# Mutating a minibinder against a KTSC domain

The target is a KTSC domain-containing protein from Chitinophagaceae: MKKYNSGAPTGVISYQYGAGYISILFEGGHTYTYTYQSAGKVHVEQMKRLADAQKGLNTYINQHHPVFAEKR

The starting binder has 74 residues: MSERERRRTIAIIRMMAELLKRNPRDRRLIRLIEAGVRVLDRRYRESEEVIEALVELMTVILNILQELEKEANQ

Modelled complex:
Amino acid sequence: MKKYNSGAPTGVISYQYGAGYISILFEGGHTYTYTYQSAGKVHVEQMKRLADAQKGLNTYINQHHPVFAEKR
Amino acid sequence: MSERERRRTIAIIRMMAELLKRNPRDRRLIRLIEAGVRVLDRRYRESEEVIEALVELMTVILNILQELEKEANQ
Repeated sequence: MKKYNSGAPTGVISYQYGAGYISILFEGGHTYTYTYQSAGKVHVEQMKRLADAQKGLNTYINQHHPVFAEKR
Repeated sequence: MSERERRRTIAIIRMMAELLKRNPRDRRLIRLIEAGVRVLDRRYRESEEVIEALVELMTVILNILQELEKEANQ
């Protein structure tokens, strides 16, 4: 997983993505996986962009509540 | 999807973004365009170019929602 460092308190620790999904580790110790099937392609691709930019990922999730496929 | 349909669809998405930028406080417009994004995502999921345009539109929505939230907290 890649480390997520936005420079502000965010709740996101790290992330990893591949074709059709993004998995995000939150400070509570749980990993959420969002897929094209569960969240739609636009949400998944936007979250990838925000994760790589290290800015706005948690805000986006809290605004749009994309549906996760899995919580670990 | 044909090249012509793709170009038209992307132009419409970009017009939606411009409409939001000119009307950033219109919450009804924001909701309608968000619903439109979900429909277009489902219909044109196979087109990387259409999806990219939709992602750019969602960035505009993100910025607008953040500004509205700041104003509501003042």

The site is largely helical. At one end, target Val42 is surrounded by binder Val37, Ile51, Leu54, Val55 and Met58, while binder Asp41 hydrogen-bonds to the target backbone. Target Lys41 and Arg49 form salt bridges with the binder's third helix, which continues past target Gln46 toward Tyr60, Gln63 and His64.

All structures and binding outcomes here are computed predictions, not measurements. Each step mutates the template, meaning the best design so far, and is judged against it.

## Step 1: E48K/I51A

Given E48K/I51A, the variant is expected to fall far short of the template in binding. Binder Glu48 originally pairs with target Lys41, and binder Ile51 rests against target Lys41 and Val42. The variant has no reliable docked structure. Charge repulsion and lost packing are both plausible causes, and this pair cannot separate them.

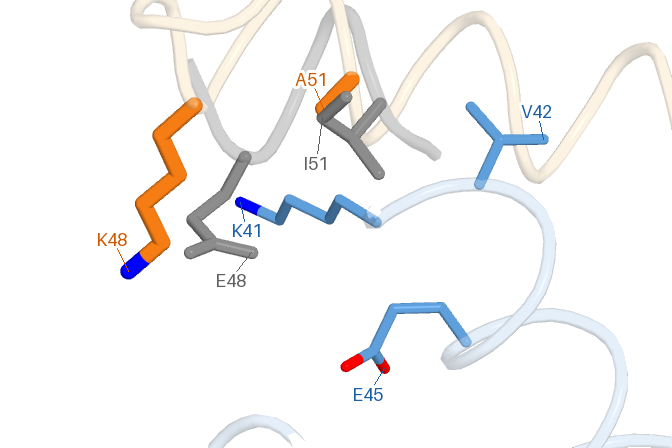
E48K/I51A beside target Lys41, Val42 and Glu45, with old side chains in gray, new ones in orange and target residues in blue. Throughout, dashed lines are the polar contacts of just the one model drawn; the text counts only contacts that most of the models share.

## Step 2: L54W/L62V

The L54W/L62V variant is predicted to bind much worse. In the template, binder Leu54 contacts target Val42, and binder Leu62 contacts target Leu50 and Tyr60. Tryptophan may crowd the first site while valine fails to fill the second, but the new complex is too uncertain to tell.

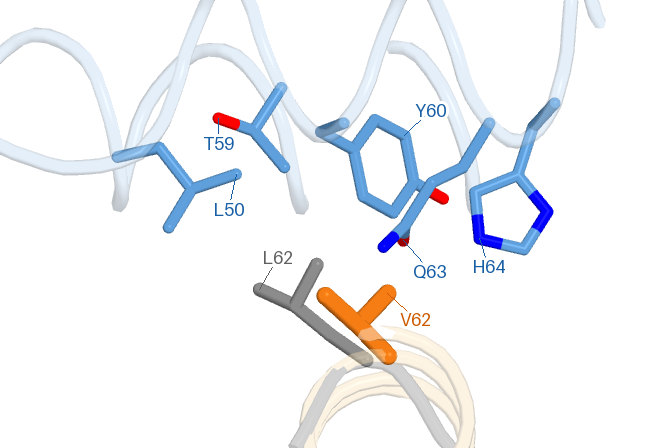
L62V near target Leu50, Tyr60 and Gln63, with the variant superimposed on the template's pose.

## Step 3: R45F

R45F sharply lowers predicted affinity. Binder Arg45, in the loop before the third helix, lies against target Lys41 and hydrogen-bonds to it through its own backbone. With phenylalanine, no convincing binding mode emerges, perhaps because a rigid, nonpolar ring suits this polar loop contact poorly.

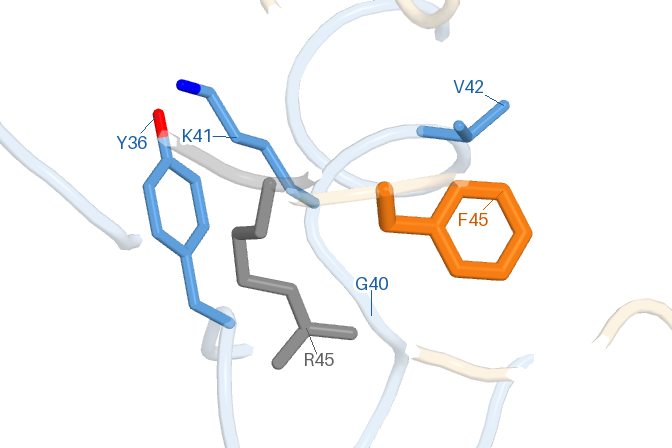
R45F near target Tyr36, Gly40, Lys41 and Val42.

## Step 4: D41E/V55H

As modelled, the D41E/V55H variant engages the target far less strongly than the template. Binder Asp41, on the second helix, hydrogen-bonds to the backbone of target Lys41 and Val42, while binder Val55 touches target Val42 and Arg49. Both replacements are larger and either might disturb the fit, although their contacts cannot be assigned.

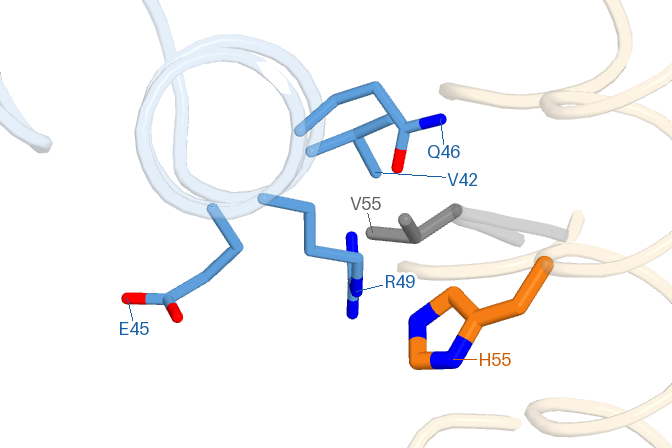
V55H among target Val42, Glu45, Gln46 and Arg49.

## Step 5: V55K

The V55K change seems to hurt predicted binding badly. Valine offers a nonpolar surface to target Val42 and Arg49, whereas the lysine variant cannot be placed with confidence. A likely explanation is that lysine brings positive charge into a packed site beside an arginine.

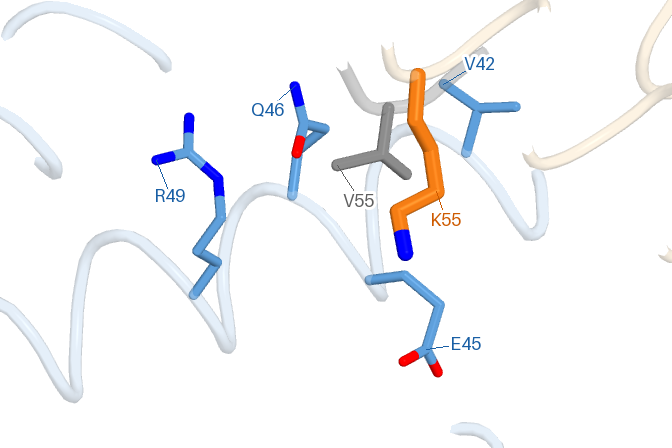
V55K with target Val42, Glu45, Gln46 and Arg49.

## Step 6: E56L/L65V

With E56L/L65V, binding is expected to fall short of the template's. Binder Glu56 has no lasting target contact, and leucine there only grazes target Arg49. Binder Leu65 sits against target Gln63, which the shorter valine scarcely reaches. The variant appears to trade good packing for marginal contacts, though neither mutation is tested alone.

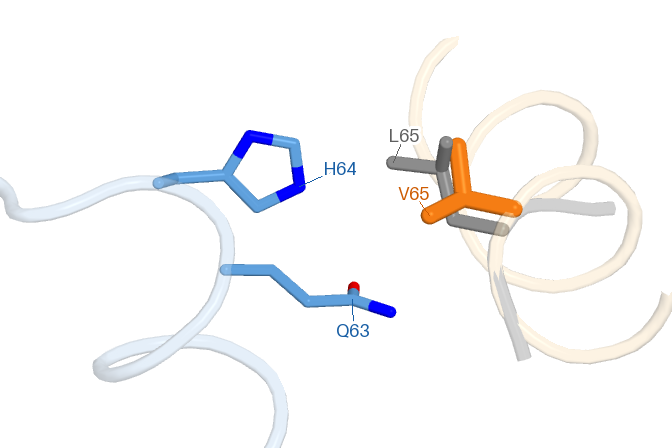
L65V beside target Gln63 and His64.

## Step 7: D41Q/M58G

The D41Q/M58G variant binds much worse, according to the prediction. Binder Met58 spans target Val42 and His64; glycine removes that side chain and tends to destabilize helices. Glutamine meanwhile replaces the aspartate that holds the target backbone. Either change could explain why no dependable complex results.

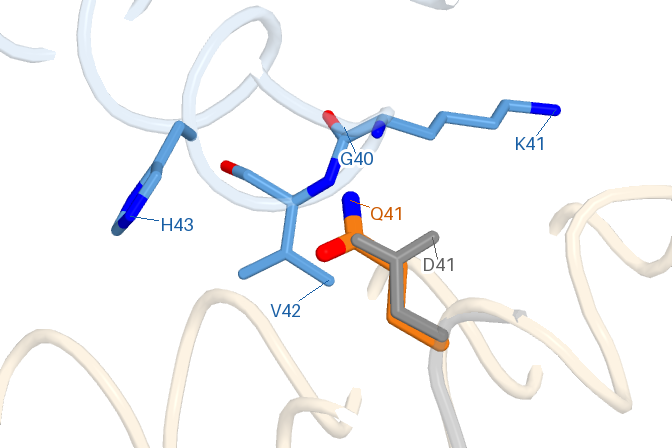
D41Q near target Gly40 through His43, with the variant overlaid on the template's pose.

## Step 8: D41S

D41S greatly lowers computed affinity. The variant's position on the target is uncertain. Serine can form hydrogen bonds, but it is uncharged and shorter than aspartate, so it may be unable to hold the backbone of target Lys41 and Val42 together.

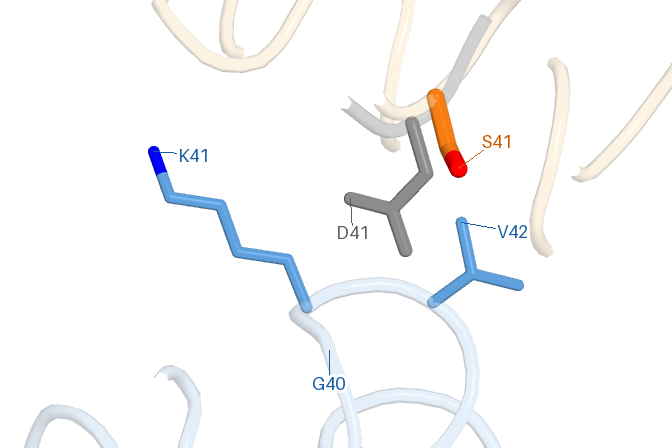
D41S beside target Gly40, Lys41 and Val42.

## Step 9: D41Q

The D41Q variant is predicted to engage the target far less strongly than the template. Even with binder Met58 intact, docking is unreliable, so this mutation suffices for a large loss. The longer, neutral glutamine presumably cannot reproduce aspartate's bonds to the target backbone. The starting design remains the template.

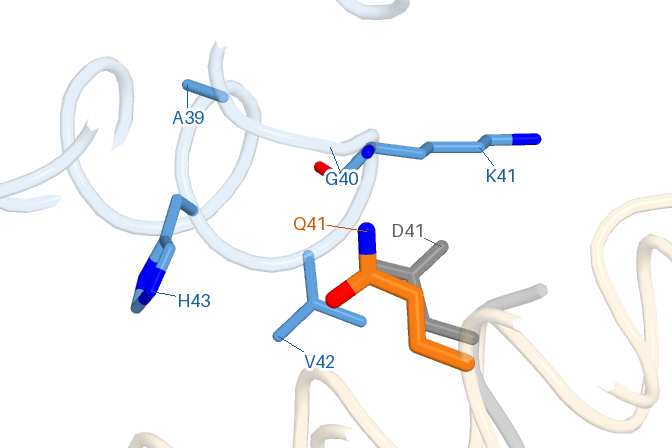
D41Q alongside target Ala39 through His43.

## Step 10: V55L

The V55L change seems to help, raising predicted affinity. Leucine keeps valine's contacts with target Val42 and Arg49 and adds packing against Glu45 and Gln46, although binder Ile51 loses touch with target Val42. The longer nonpolar side chain probably fills this space more completely, without the polarity of lysine or histidine. V55L enters the template.

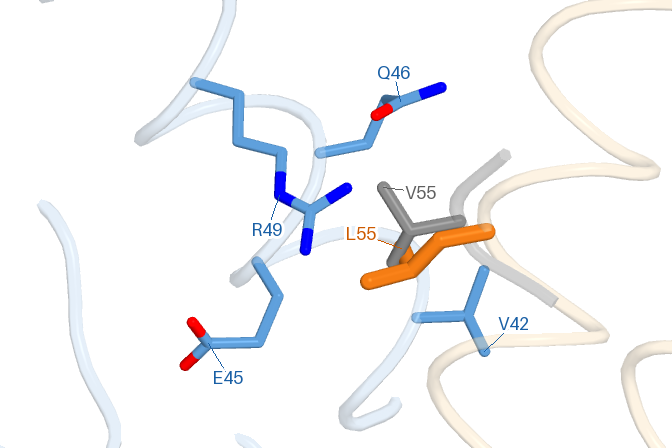
V55L among target Val42, Glu45, Gln46 and Arg49.

## Step 11: R45S/L62F

Given R45S/L62F, the variant is expected to surpass the template in binding. In this template, binder Leu62 only brushes target Leu50, Tyr60 and Gln63, whereas phenylalanine lies against Gly56, Thr59, Tyr60 and Gln63. Binder Ser45 keeps the backbone hydrogen bond to target Lys41, but gives up arginine's packing there and its bond to the backbone of target Tyr36.

The broad aromatic contact is an appealing explanation, but neither mutation is isolated. Both are carried forward.

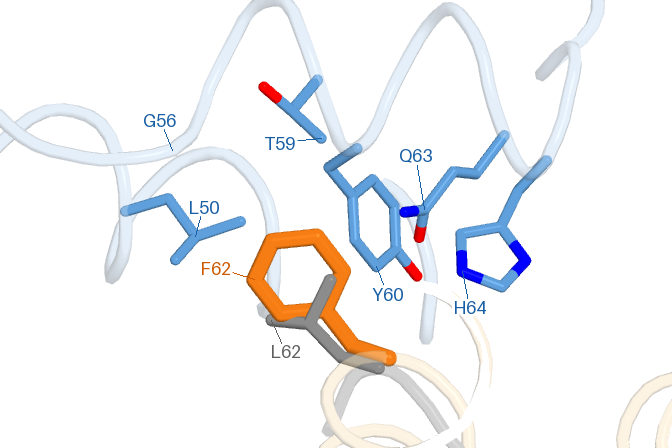
L62F near target Leu50, Gly56, Thr59, Tyr60 and Gln63.

## Step 12: L55E

The L55E variant is predicted to bind worse. Glutamate loses leucine's packing with target Val42, Gln46 and Arg49 and puts a negative charge close to target Glu45. The salt bridges to target Lys41 and Arg49 also disappear. Binder Met58 and Phe62 gain contacts with target Gln46 and Leu50, respectively, but these apparently do not compensate. Leucine stays.

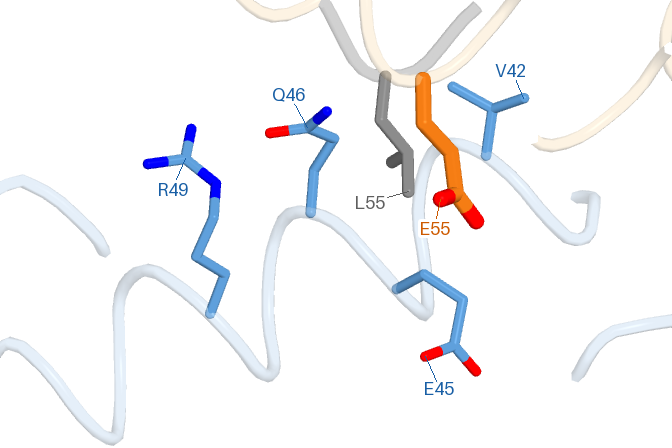
L55E with target Val42, Glu45, Gln46 and Arg49.

## Step 13: L54Y

L54Y lowers modelled affinity steeply. Binder Leu54 fits against target Val42, and tyrosine leaves no well-defined complex. Together with the earlier tryptophan variant, this suggests too little room for a large aromatic ring.

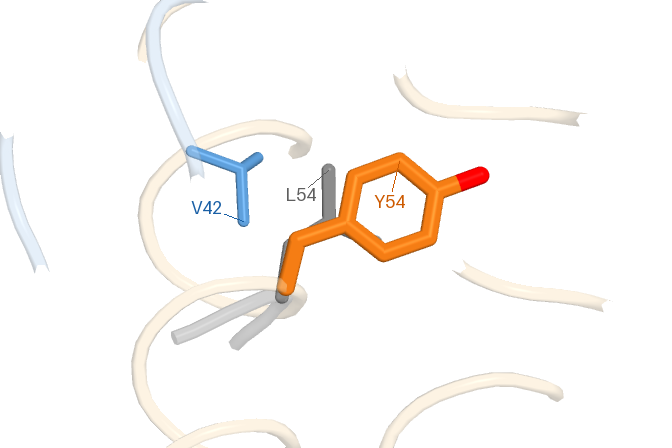
L54Y beside target Val42.

## Step 14: L68V

The L68V variant is computed to engage the target about as strongly as the template. Neither side chain makes a persistent target contact from this position late in the binder's third helix, which fits the neutral result. The template keeps Leu68.

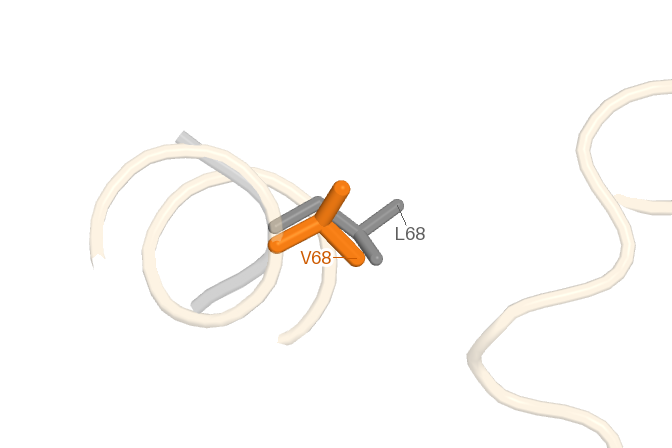
L68V, with no target residue near enough to draw.

## Step 15: E48D

The E48D change seems to do little to predicted binding. The shorter aspartate retains only a glancing contact with target Lys41 in place of the salt bridge, while binder Phe62 gains a contact with target Leu50. The bridge may contribute little, or the new packing may offset its loss. The mutation is not kept.

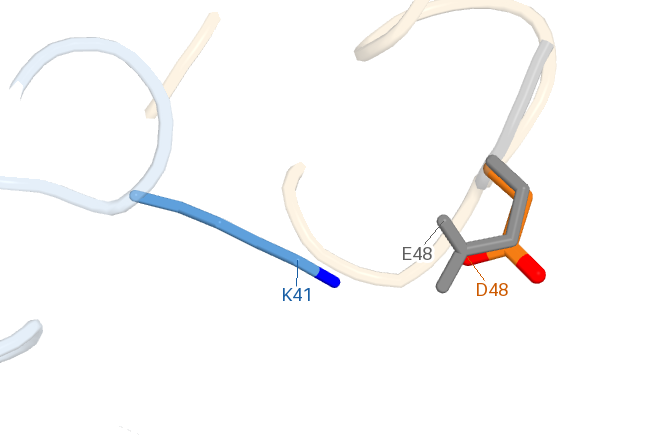
E48D beside target Lys41.

## Step 16: E52N

Given E52N, the variant is expected to roughly equal the template in binding. Binder Glu52 forms a salt bridge with target Arg49, whereas asparagine finds no stable partner. Surface ion pairs compete with water, which may explain the indifference. The template is unchanged.

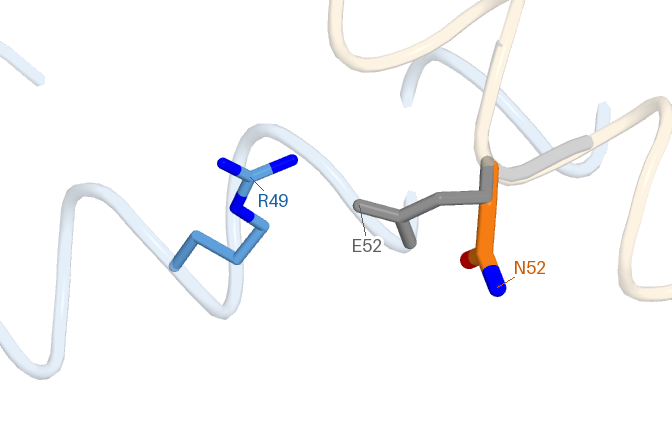
E52N beside target Arg49.

## Step 17: D41N

The D41N variant binds far worse in the prediction. Binder Asp41 nestles against target Gly40, Lys41 and Val42, bonding to the backbone of the last two. Asparagine is almost the same size, yet yields no trustworthy placement. This points to the carboxylate itself, whose two oxygens can both accept hydrogen bonds from backbone NH groups.

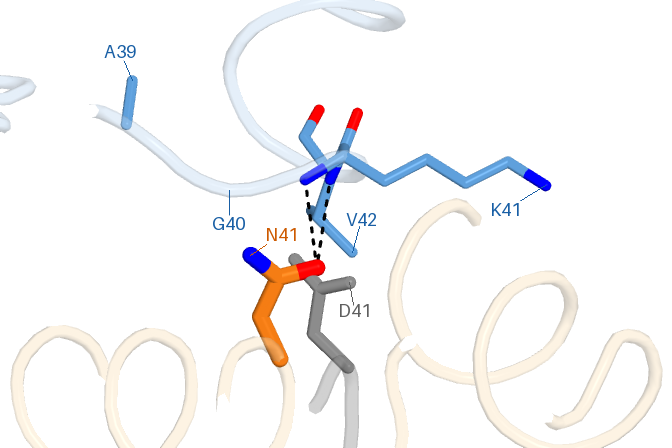
D41N alongside target Ala39 through Val42.

## Step 18: Q66E

Q66E raises predicted affinity. Both glutamine and glutamate merely skim target Thr59 and Gln63. Elsewhere, binder Phe62 gains a backbone hydrogen bond to target Gln63, and binder Asp41 loses its packing against target Gly40. These small shifts do not clearly explain the gain. The mutation is kept.

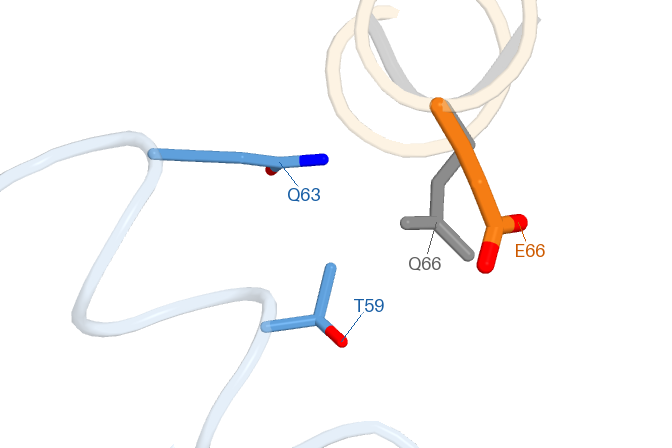
Q66E near target Thr59 and Gln63.

## The final design: R45S/V55L/L62F/Q66E

The best design overall has this sequence: MSERERRRTIAIIRMMAELLKRNPRDRRLIRLIEAGVRVLDRRYSESEEVIEALLELMTVIFNILEELEKEANQ

It is predicted to bind far better than the starting design, and its interface is modelled with confidence. Alongside the contacts described above, binder Glu34 hydrogen-bonds to target His64, and binder Thr59 to target Gln46.

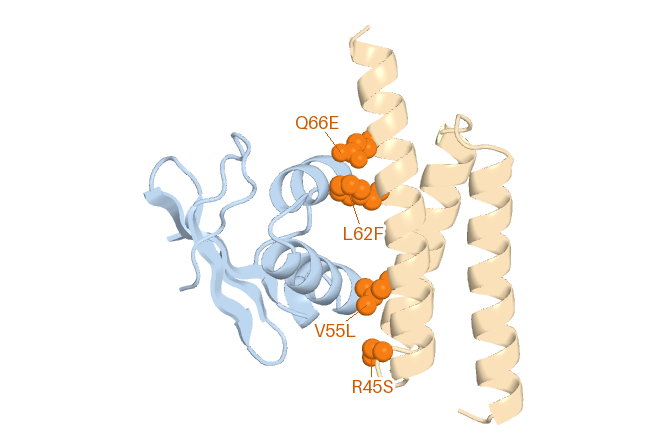
The final complex, with the target in pale blue, the binder in pale orange and the R45S/V55L/L62F/Q66E side chains as orange spheres.

## What this target wants from a binder

The predictions favor aspartate at binder position 41, bonded to the backbone of target Lys41 and Val42; serine, glutamine and even asparagine are costly substitutes. Around target Val42 they favor nonaromatic, hydrophobic side chains, especially leucine at binder positions 54 and 55, with Val37 and Met58 completing the cluster. Large rings at 54 and either charge at 55 are best avoided.

Phenylalanine at binder position 62, facing target Gly56, Thr59, Tyr60 and Gln63, is favored in combination with serine at binder position 45, a loop site where phenylalanine is strongly disfavored. Glutamate is preferred to glutamine at binder position 66, for unclear reasons. The salt bridges from binder Glu48 and Glu52 each appear dispensable on their own, so the predictions give priority to the backbone hydrogen bonds and closely fitted nonpolar packing.